# Substitutions in a nanobody directed at a HipA N-terminal subdomain protein

The target is a HipA N-terminal subdomain 1 domain-containing protein from Bacillales.

Target sequence: MRMKPFELWLIWQNVETRQHYHVGRLLLEDGIYTFSYATNGYRRKLAEAMDNGYRPHLAFPDTNKTYTSRNLFGPFARRLPDSRRPDYPSVLRELGLSSDCTEIDILRATGGILATDSYEFVSPILVKN

Starting nanobody, numbered sequentially rather than by an antibody scheme: EVQLVESGGGLVQPGGSLRLSCAASGRTSGIRNVGWFRQAPGKGRELVASIFTSINFPYYPDSVEGRFTISRDNAKRMVYLQMNSLRAEDTAVYYCAAAGPGGSSSESLYWGQGTQVTVSS

Folding the sequences together gives this model.
């Protein structure tokens, strides 16, 4: 079975300055999702973001906590295309995804972008550690 | 299929500067992230800069922060690495790498052939 983690960074953009900040990290490893804020450092991380108007996501109010779940967290799952739409197979094909893709594959491919906020998930180049 | 070609390497004195270029061709629409790695003799490849294609968000490890700058020109399908204040420890083969939609691990990257950077007096 695959042993490497599946990792996405949560990016927030201050819409006034257009500056991007790495505020959080979503990891899937061994069937378990974890989410934590990017508290290791200041520059372009959670702390600088908060100094520039960012406030923690309402579903994850404790910035020092590592959140865990066997399912993709609801706030992130709601960012995915609705699987009930009639054109859903075409949506997956346009994203370059197979019919057996997972929610995290879709989140990575779409970035989880909504018109109502300035969050985006991006896939970093992983450095094994 | 994606092909990456690096250029701009060479011999430079300590404190000098070089600009590396990475030209991408082929099916580049799926690329999500482009990075620069380096490999000194006897060592593994080390990420030294990366940038996402969807947002202007560069990443640098501490060893090069403030000295290296990654940038991109999407219209020309180019990614650049500006290296300033070069030190002997920056001597390495520098590789351009690109991550597609299927993954960003080092095993899933498209790689260029590399360009040699030598910092010596």
């Amino acid at each position: 079975m695959r042993m490497k983690p599946f990792e996405l960074w949560l990016i927030w953009q201050n819409v006034e300055t257009r500056q991007h900040y790495h505020v959080g990290r979503l990891l899937l490893e061994d069937g378990i999702y974890t989410f934590s804020y990017a508290t290791n450092g200041y520059r372009r991380k959670l702390a600088e973001a908060m100094d520039n108007g960012y406030r923690p996501h309402l579903a994850f109010p404790d910035t020092n906590k590592t959140y865990t779940s066997r399912n993709l967290f609801g706030p992130f799952a709601r960012r995915l295309p609705d699987s009930r739409r009639p054109d859903y197979p075409s949506v997956l094909r346009e994203l370059g995804l197979s019919s057996d893709c997972t929610e995290i594959d879709i989140l990575r491919a779409t970035g989880g972008i909504l018109a109502t906020d300035s969050y985006e998930f991006v896939s970093p180049i992983l450095v094994k550690n | 299929e994606v092909q990456l070609v690096e250029s701009g390497g060479g011999l430079v004195q300590p404190g000098g500067s070089l600009r590396l270029s990475c030209a991408a061709s082929g099916r580049t629409s799926g690329i999500r992230n482009v990075g620069w790695f380096r490999q000194a003799p006897g060592k593994g490849r080390e990420l030294v800069a990366s940038i996402f294609t969807s947002i202007n968000f560069p990443y640098y490890p501490d060893s090069v922060e403030g000295r290296f700058t990654i940038s991109r020109d999407n219209a020309k399908r180019m990614v650049y690495l500006q290296m300033n204040s070069l030190r002997a420890e920056d001597t390495a083969v520098y590789y351009c790498a690109a991550a597609g939609p299927g993954g960003s691990s080092s095993e899933s990257l498209y790689w260029g052939q590399g360009t040699q950077v030598t910092v010596s007096s």

All structures and outcomes below are computed predictions, and binding was never measured.

## CDR2 and CDR3 at the target surface

Round 1 changes the binder's phenylalanine 57 to threonine in CDR2, and the modelled interaction gets much weaker. Phe57 lies against target Trp9, His20, Tyr21, His22 and Arg44, whereas the threonine variant cannot be placed reliably on the target. A small polar side chain probably cannot cover this broad, largely aromatic patch. The starting design remains the incumbent.

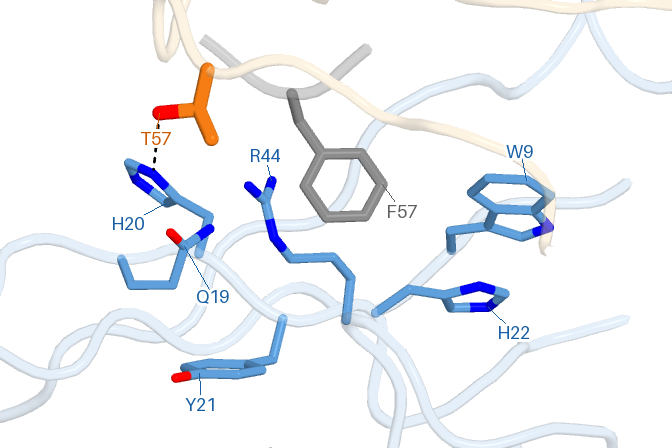
Phenylalanine 57 to threonine near target Trp9, His20, His22 and Arg44, with the old side chain gray, the new one orange and target residues blue. Here and below, any dashes link polar atoms that lie close in one sampled model; the text goes by what most predictions agree on, which may be fewer bonds.

In round 2, leucine 109 to tyrosine in CDR3 underperforms in silico and is dropped. Leu109 only grazes target Ile125, while the tyrosine rests against it, as does binder Ser50. These added contacts do not explain the decline.

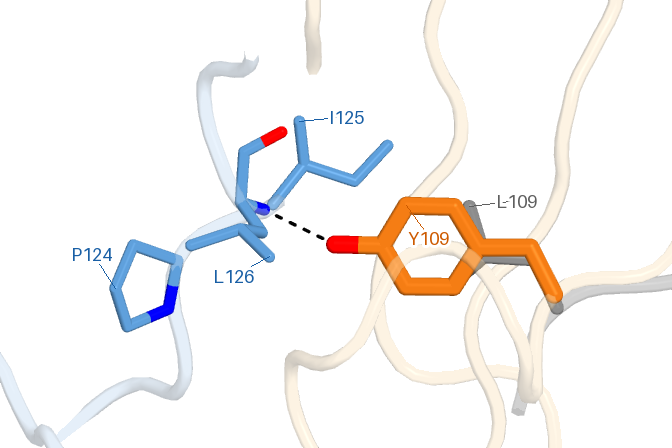
Leucine 109 to tyrosine beside target Pro124, Ile125 and Leu126.

Round 3 takes phenylalanine 57 to asparagine, which greatly weakens the modelled interaction and is discarded. Without the ring that covers target Trp9 and its neighbours, no dependable binding geometry emerges. An amide appears no better suited to this surface than threonine.

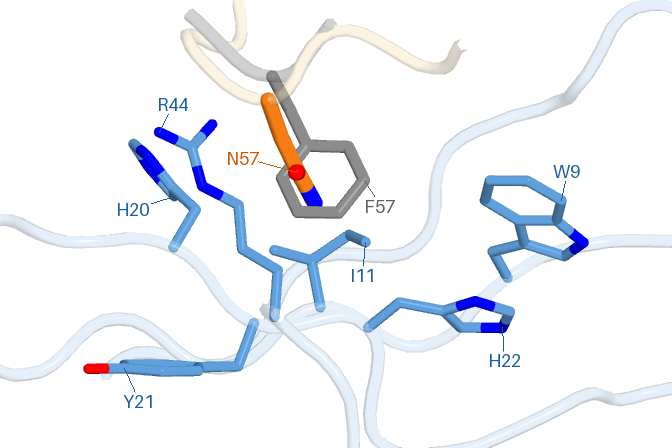
Phenylalanine 57 to asparagine, overlaid on the earlier pose, with target Trp9, His20, His22 and Arg44.

Round 4 combines isoleucine 55 to arginine in CDR2 with glycine 102 to glutamine in CDR3, and the pair underperforms the incumbent in silico. Arg55 trades packing against target Ile11 and His20 for a salt bridge to Glu120. Gln102 gives up a backbone hydrogen bond to target Arg108, instead touching Leu97 and Asp105 and hydrogen bonding to Ser98. The binder also shifts, and its Phe52 leaves target Trp9. The new polar contacts may not repay the lost packing, but neither substitution can be blamed alone, and neither is kept.

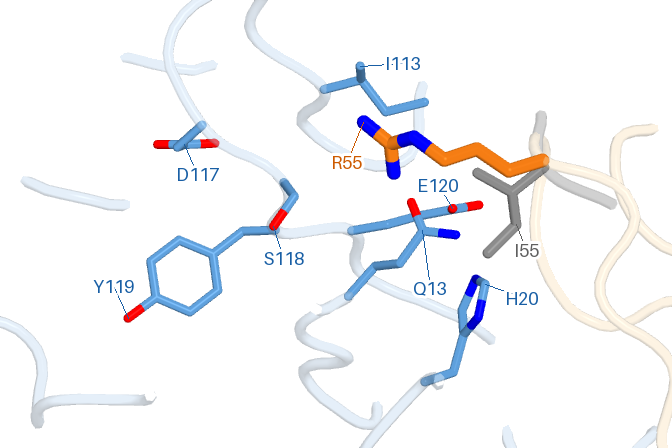
Isoleucine 55 to arginine near target His20 and Glu120, with the old binder overlaid on the new pose.

With serine 105 to glycine in CDR3, round 5 strengthens the modelled interaction and supplies a new incumbent. Ser105 has no consistent partner, whereas the Gly105 backbone hydrogen bonds to Arg108 in a target helix. The binder repositions: its Asn33 and framework Phe37 move from target Ile125 to Leu126, where binder Ala99 joins them. Removing the hydroxyl-bearing side chain may let the loop settle differently against the helix.

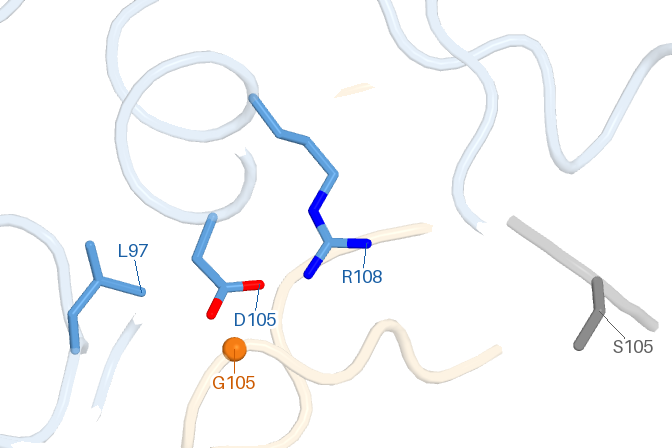
Serine 105 to glycine near target Leu97, Asp105 and Arg108, with the old binder overlaid on the new pose.

Round 6 changes the adjacent serine 106 to aspartate, and the modelled interaction gets weaker, so serine stays. Both residues merely brush target Arg108, and no salt bridge appears despite the opposite charges. The contacts leave the loss unexplained.

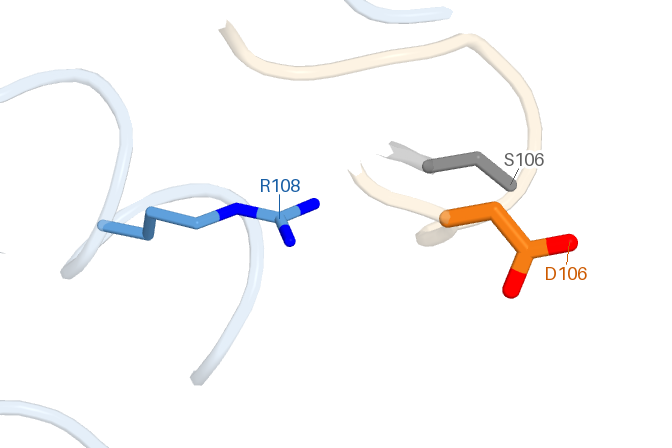
Serine 106 to aspartate beside target Arg108.

## The target's strands and neighbouring helix

In round 7, phenylalanine 52 to serine in CDR2 underperforms by a wide margin in silico and is rejected. Phe52 spans target Trp9, Val122, Ser123 and Pro124, while the serine variant has no well-defined placement. Serine presumably leaves this mostly nonpolar surface uncovered.

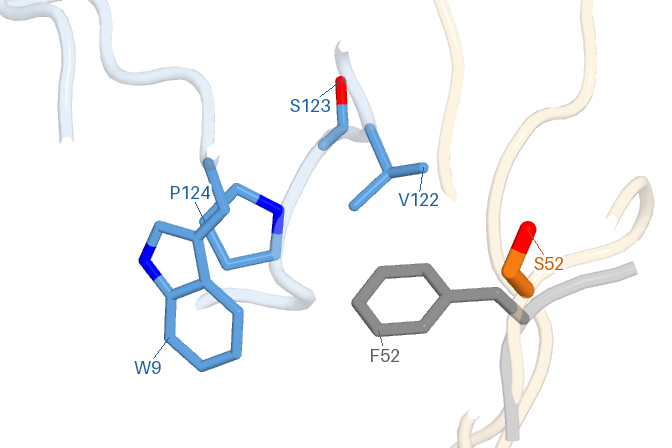
Phenylalanine 52 to serine with target Trp9, Val122, Ser123 and Pro124.

Round 8 pairs valine 34 to leucine in CDR1 with isoleucine 55 to valine in CDR2, and the modelled interaction gets stronger. Residue 34 only skims target Leu126 in either form. Val55 keeps the isoleucine's contacts with target His20 and Val122 but meets Glu120 in place of Ile11. Binder Asn33 moves its hydrogen bonding from the backbone of target Ser123 to that of Ile125 and Leu126. Binder Tyr59 gains contact with target Trp9, while binder Glu107 loses a hydrogen bond to Ser123. Both substitutions are carried forward, with their separate contributions unknown.

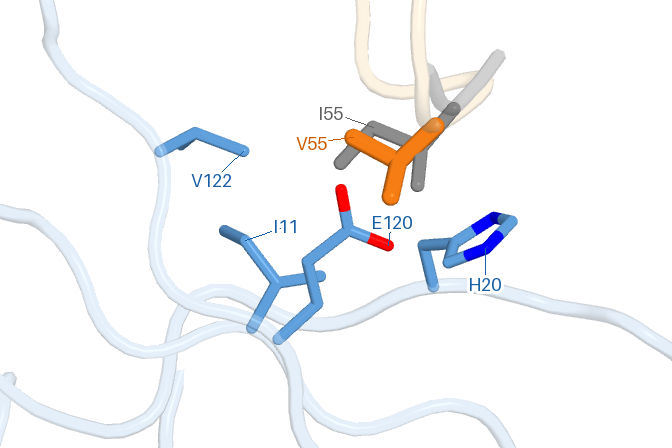
Isoleucine 55 to valine among target Ile11, His20, Glu120 and Val122.

Glycine 102 to serine, in round 9, outperforms the incumbent in silico and is retained. This CDR3 position makes only glancing contact with target Arg108 before and after, but binder Ser104 now rests on target Cys101. The benefit may be indirect, since serine restricts a loop's backbone more than glycine does.

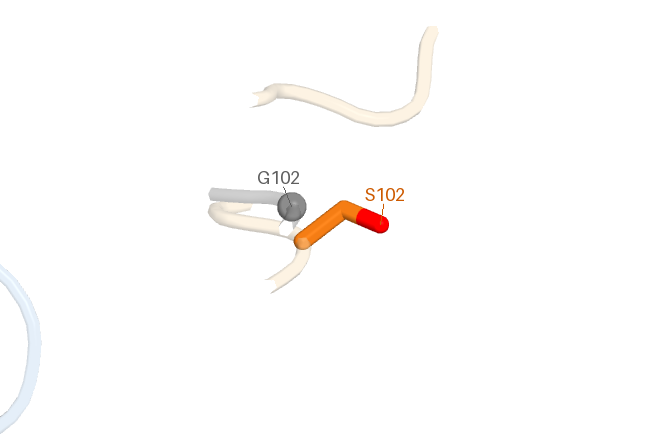
Glycine 102 to serine, with no target residue close enough to be drawn.

Round 10 converts serine 104 to glycine, and the modelled interaction weakens. The contact with target Cys101 disappears, along with the backbone hydrogen bond from binder Gly103 to target Arg108. Ser104, which is kept, may therefore help hold this part of CDR3 in position.

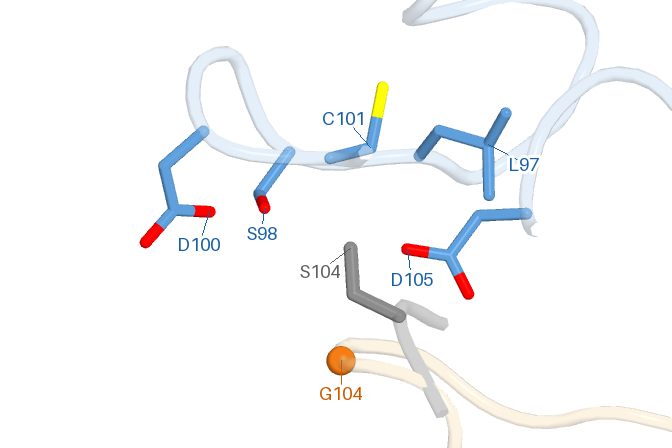
Serine 104 to glycine near target Ser98, Cys101 and Asp105.

In round 11, glycine 105 to alanine leaves the modelled interaction essentially unchanged, and the incumbent stands. The Gly105 backbone by now hydrogen bonds to target Asp105, and alanine preserves this bond while touching target Phe6. Binder Ser104 exchanges its Cys101 contact for a hydrogen bond to target Asp105. Tolerance of a methyl group suggests that the position does not need glycine's special flexibility.

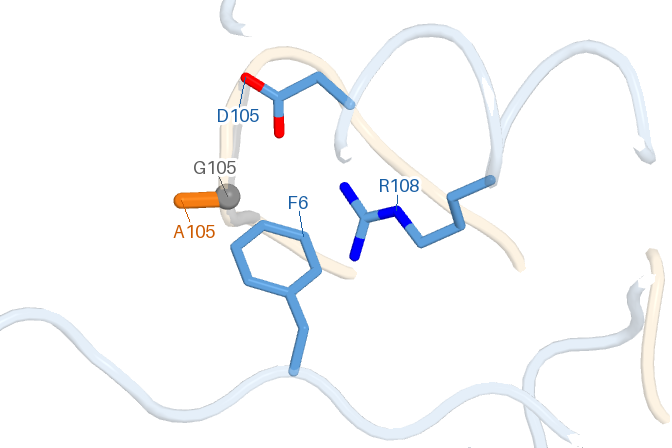
Glycine 105 to alanine with target Phe6, Asp105 and Arg108.

## CDR2 around target Trp9

Round 12 changes phenylalanine 57 to serine, which underperforms severely in silico and is not adopted. The ring's contacts with target Trp9, His20, Tyr21, His22 and Arg44 give way to an uncertain placement of the whole binder. As with threonine and asparagine, the likely cause is the loss of a large, flat packing surface.

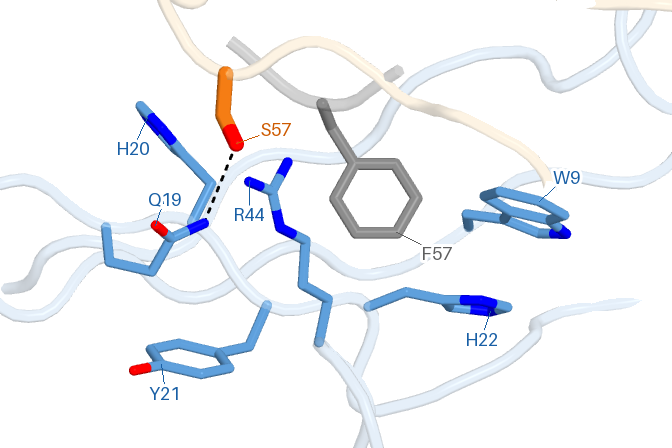
Phenylalanine 57 to serine near target Trp9, His20, His22 and Arg44.

The modelled interaction also gets much weaker in round 13, with tyrosine 59 to glycine. Tyr59 bridges target Trp9 and Val127, whereas glycine holds no lasting contact. In CDR3, Pro101, Ser104 and Gly105 lose their respective contacts with target Arg108, Cys101 and Asp105. The tyrosine, which stays, seems to steady the binder well beyond its own site.

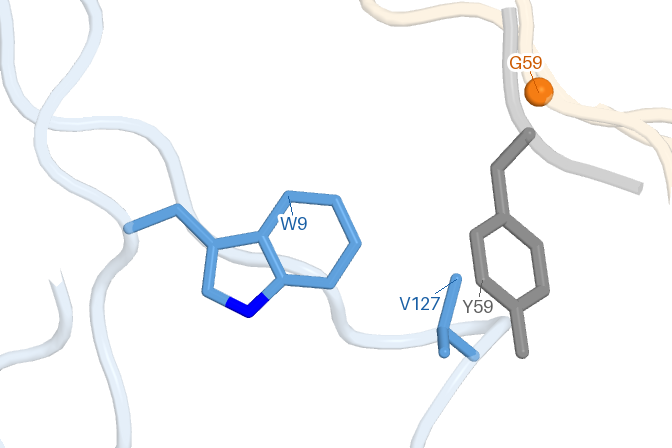
Tyrosine 59 to glycine with target Trp9 and Val127.

Round 14 takes phenylalanine 57 to tyrosine, and the variant outperforms the incumbent in silico, replacing it. Tyr57 still lies against target Trp9, His22 and Arg44, though no longer His20 or Tyr21, and the backbone of binder Asn56 gains a hydrogen bond to Arg44. The ring plausibly preserves the essential packing, while its hydroxyl may suit the polar edge of the patch.

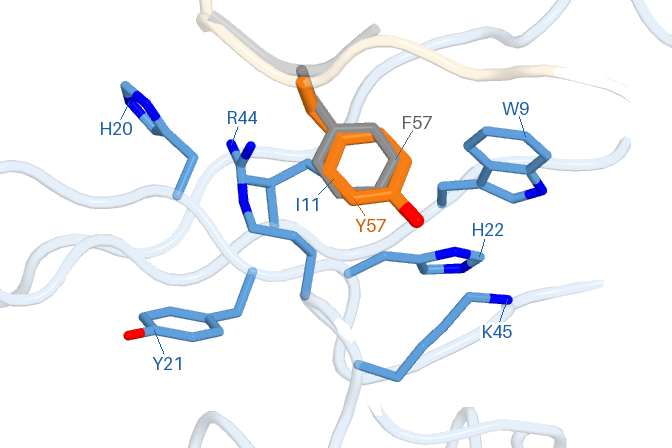
Phenylalanine 57 to tyrosine among target Trp9, His20, His22 and Arg44.

## CDR1 and CDR3 at the target's helices

In round 15, asparagine 33 to phenylalanine in CDR1 makes the modelled interaction far weaker and is set aside. Asn33 hydrogen bonds to the backbone of target Ile125 and Leu126 and lies against Leu126. Phenylalanine touches Pro124 and Ile125, but its ring cannot form those bonds. The binder shifts: its Phe37 moves from target Leu126 to Ile125 and Val127, and its Leu47 loses Leu126 and Val127, although its Gly105 regains a bond to target Arg108. The amide probably keeps this target segment aligned with the framework.

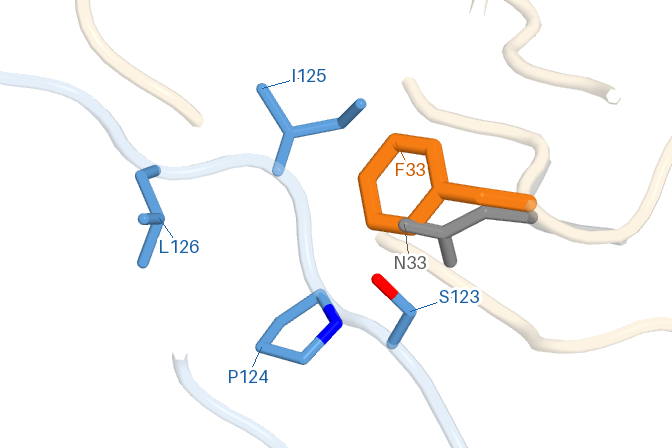
Asparagine 33 to phenylalanine beside target Ser123, Pro124, Ile125 and Leu126.

Round 16 changes serine 106 to tyrosine in CDR3, which underperforms in silico and leaves the incumbent in place. The Ser106 backbone at this stage hydrogen bonds to target Arg108, which Tyr106 scarcely reaches. Binder Val55 also loses contact with target Glu120. Together with the aspartate result, this suggests that larger side chains fit poorly here.

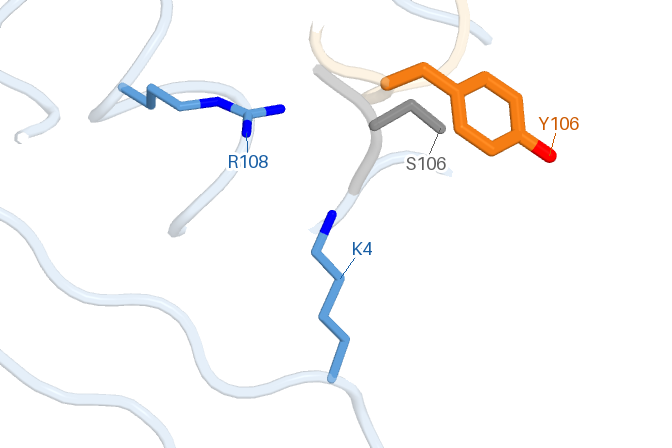
Serine 106 to tyrosine near target Lys4 and Arg108.

## The interface as a whole

The best design is the incumbent from round 14, which far outperforms the starting nanobody in silico and has a confidently predicted interface. It carries valine 34 to leucine, isoleucine 55 to valine, phenylalanine 57 to tyrosine, glycine 102 to serine and serine 105 to glycine.

Final sequence: EVQLVESGGGLVQPGGSLRLSCAASGRTSGIRNLGWFRQAPGKGRELVASIFTSVNYPYYPDSVEGRFTISRDNAKRMVYLQMNSLRAEDTAVYYCAAAGPSGSGSESLYWGQGTQVTVSS

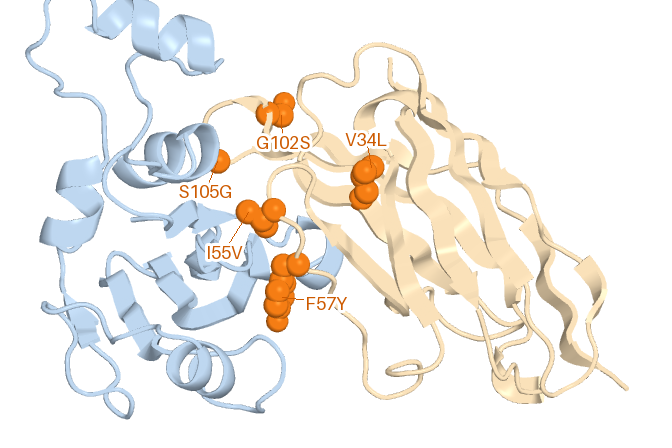
The final complex, with the target pale blue, the binder pale orange and side chains that differ from the start as orange spheres.

The predictions favor aromatic side chains at binder positions 52, 57 and 59, gathered around target Trp9, with tyrosine preferred to phenylalanine at 57. They also favor asparagine at 33, bonded to the backbone of target Ile125 and Leu126, while the unvaried framework residues Phe37 and Leu47 cover Leu126. Valine at 55 is supported only in combination with leucine at 34. In CDR3, which meets target Asp105 and Arg108 largely through its backbone, the preference is for small residues: serine at 102, 104 and 106, and glycine or alanine at 105.

The largest predicted losses come from replacing a CDR2 aromatic with a small residue or putting phenylalanine at 33. Aspartate or tyrosine at 106, tyrosine at 109, and arginine at 55 together with glutamine at 102 are also disfavored, even where they add contacts.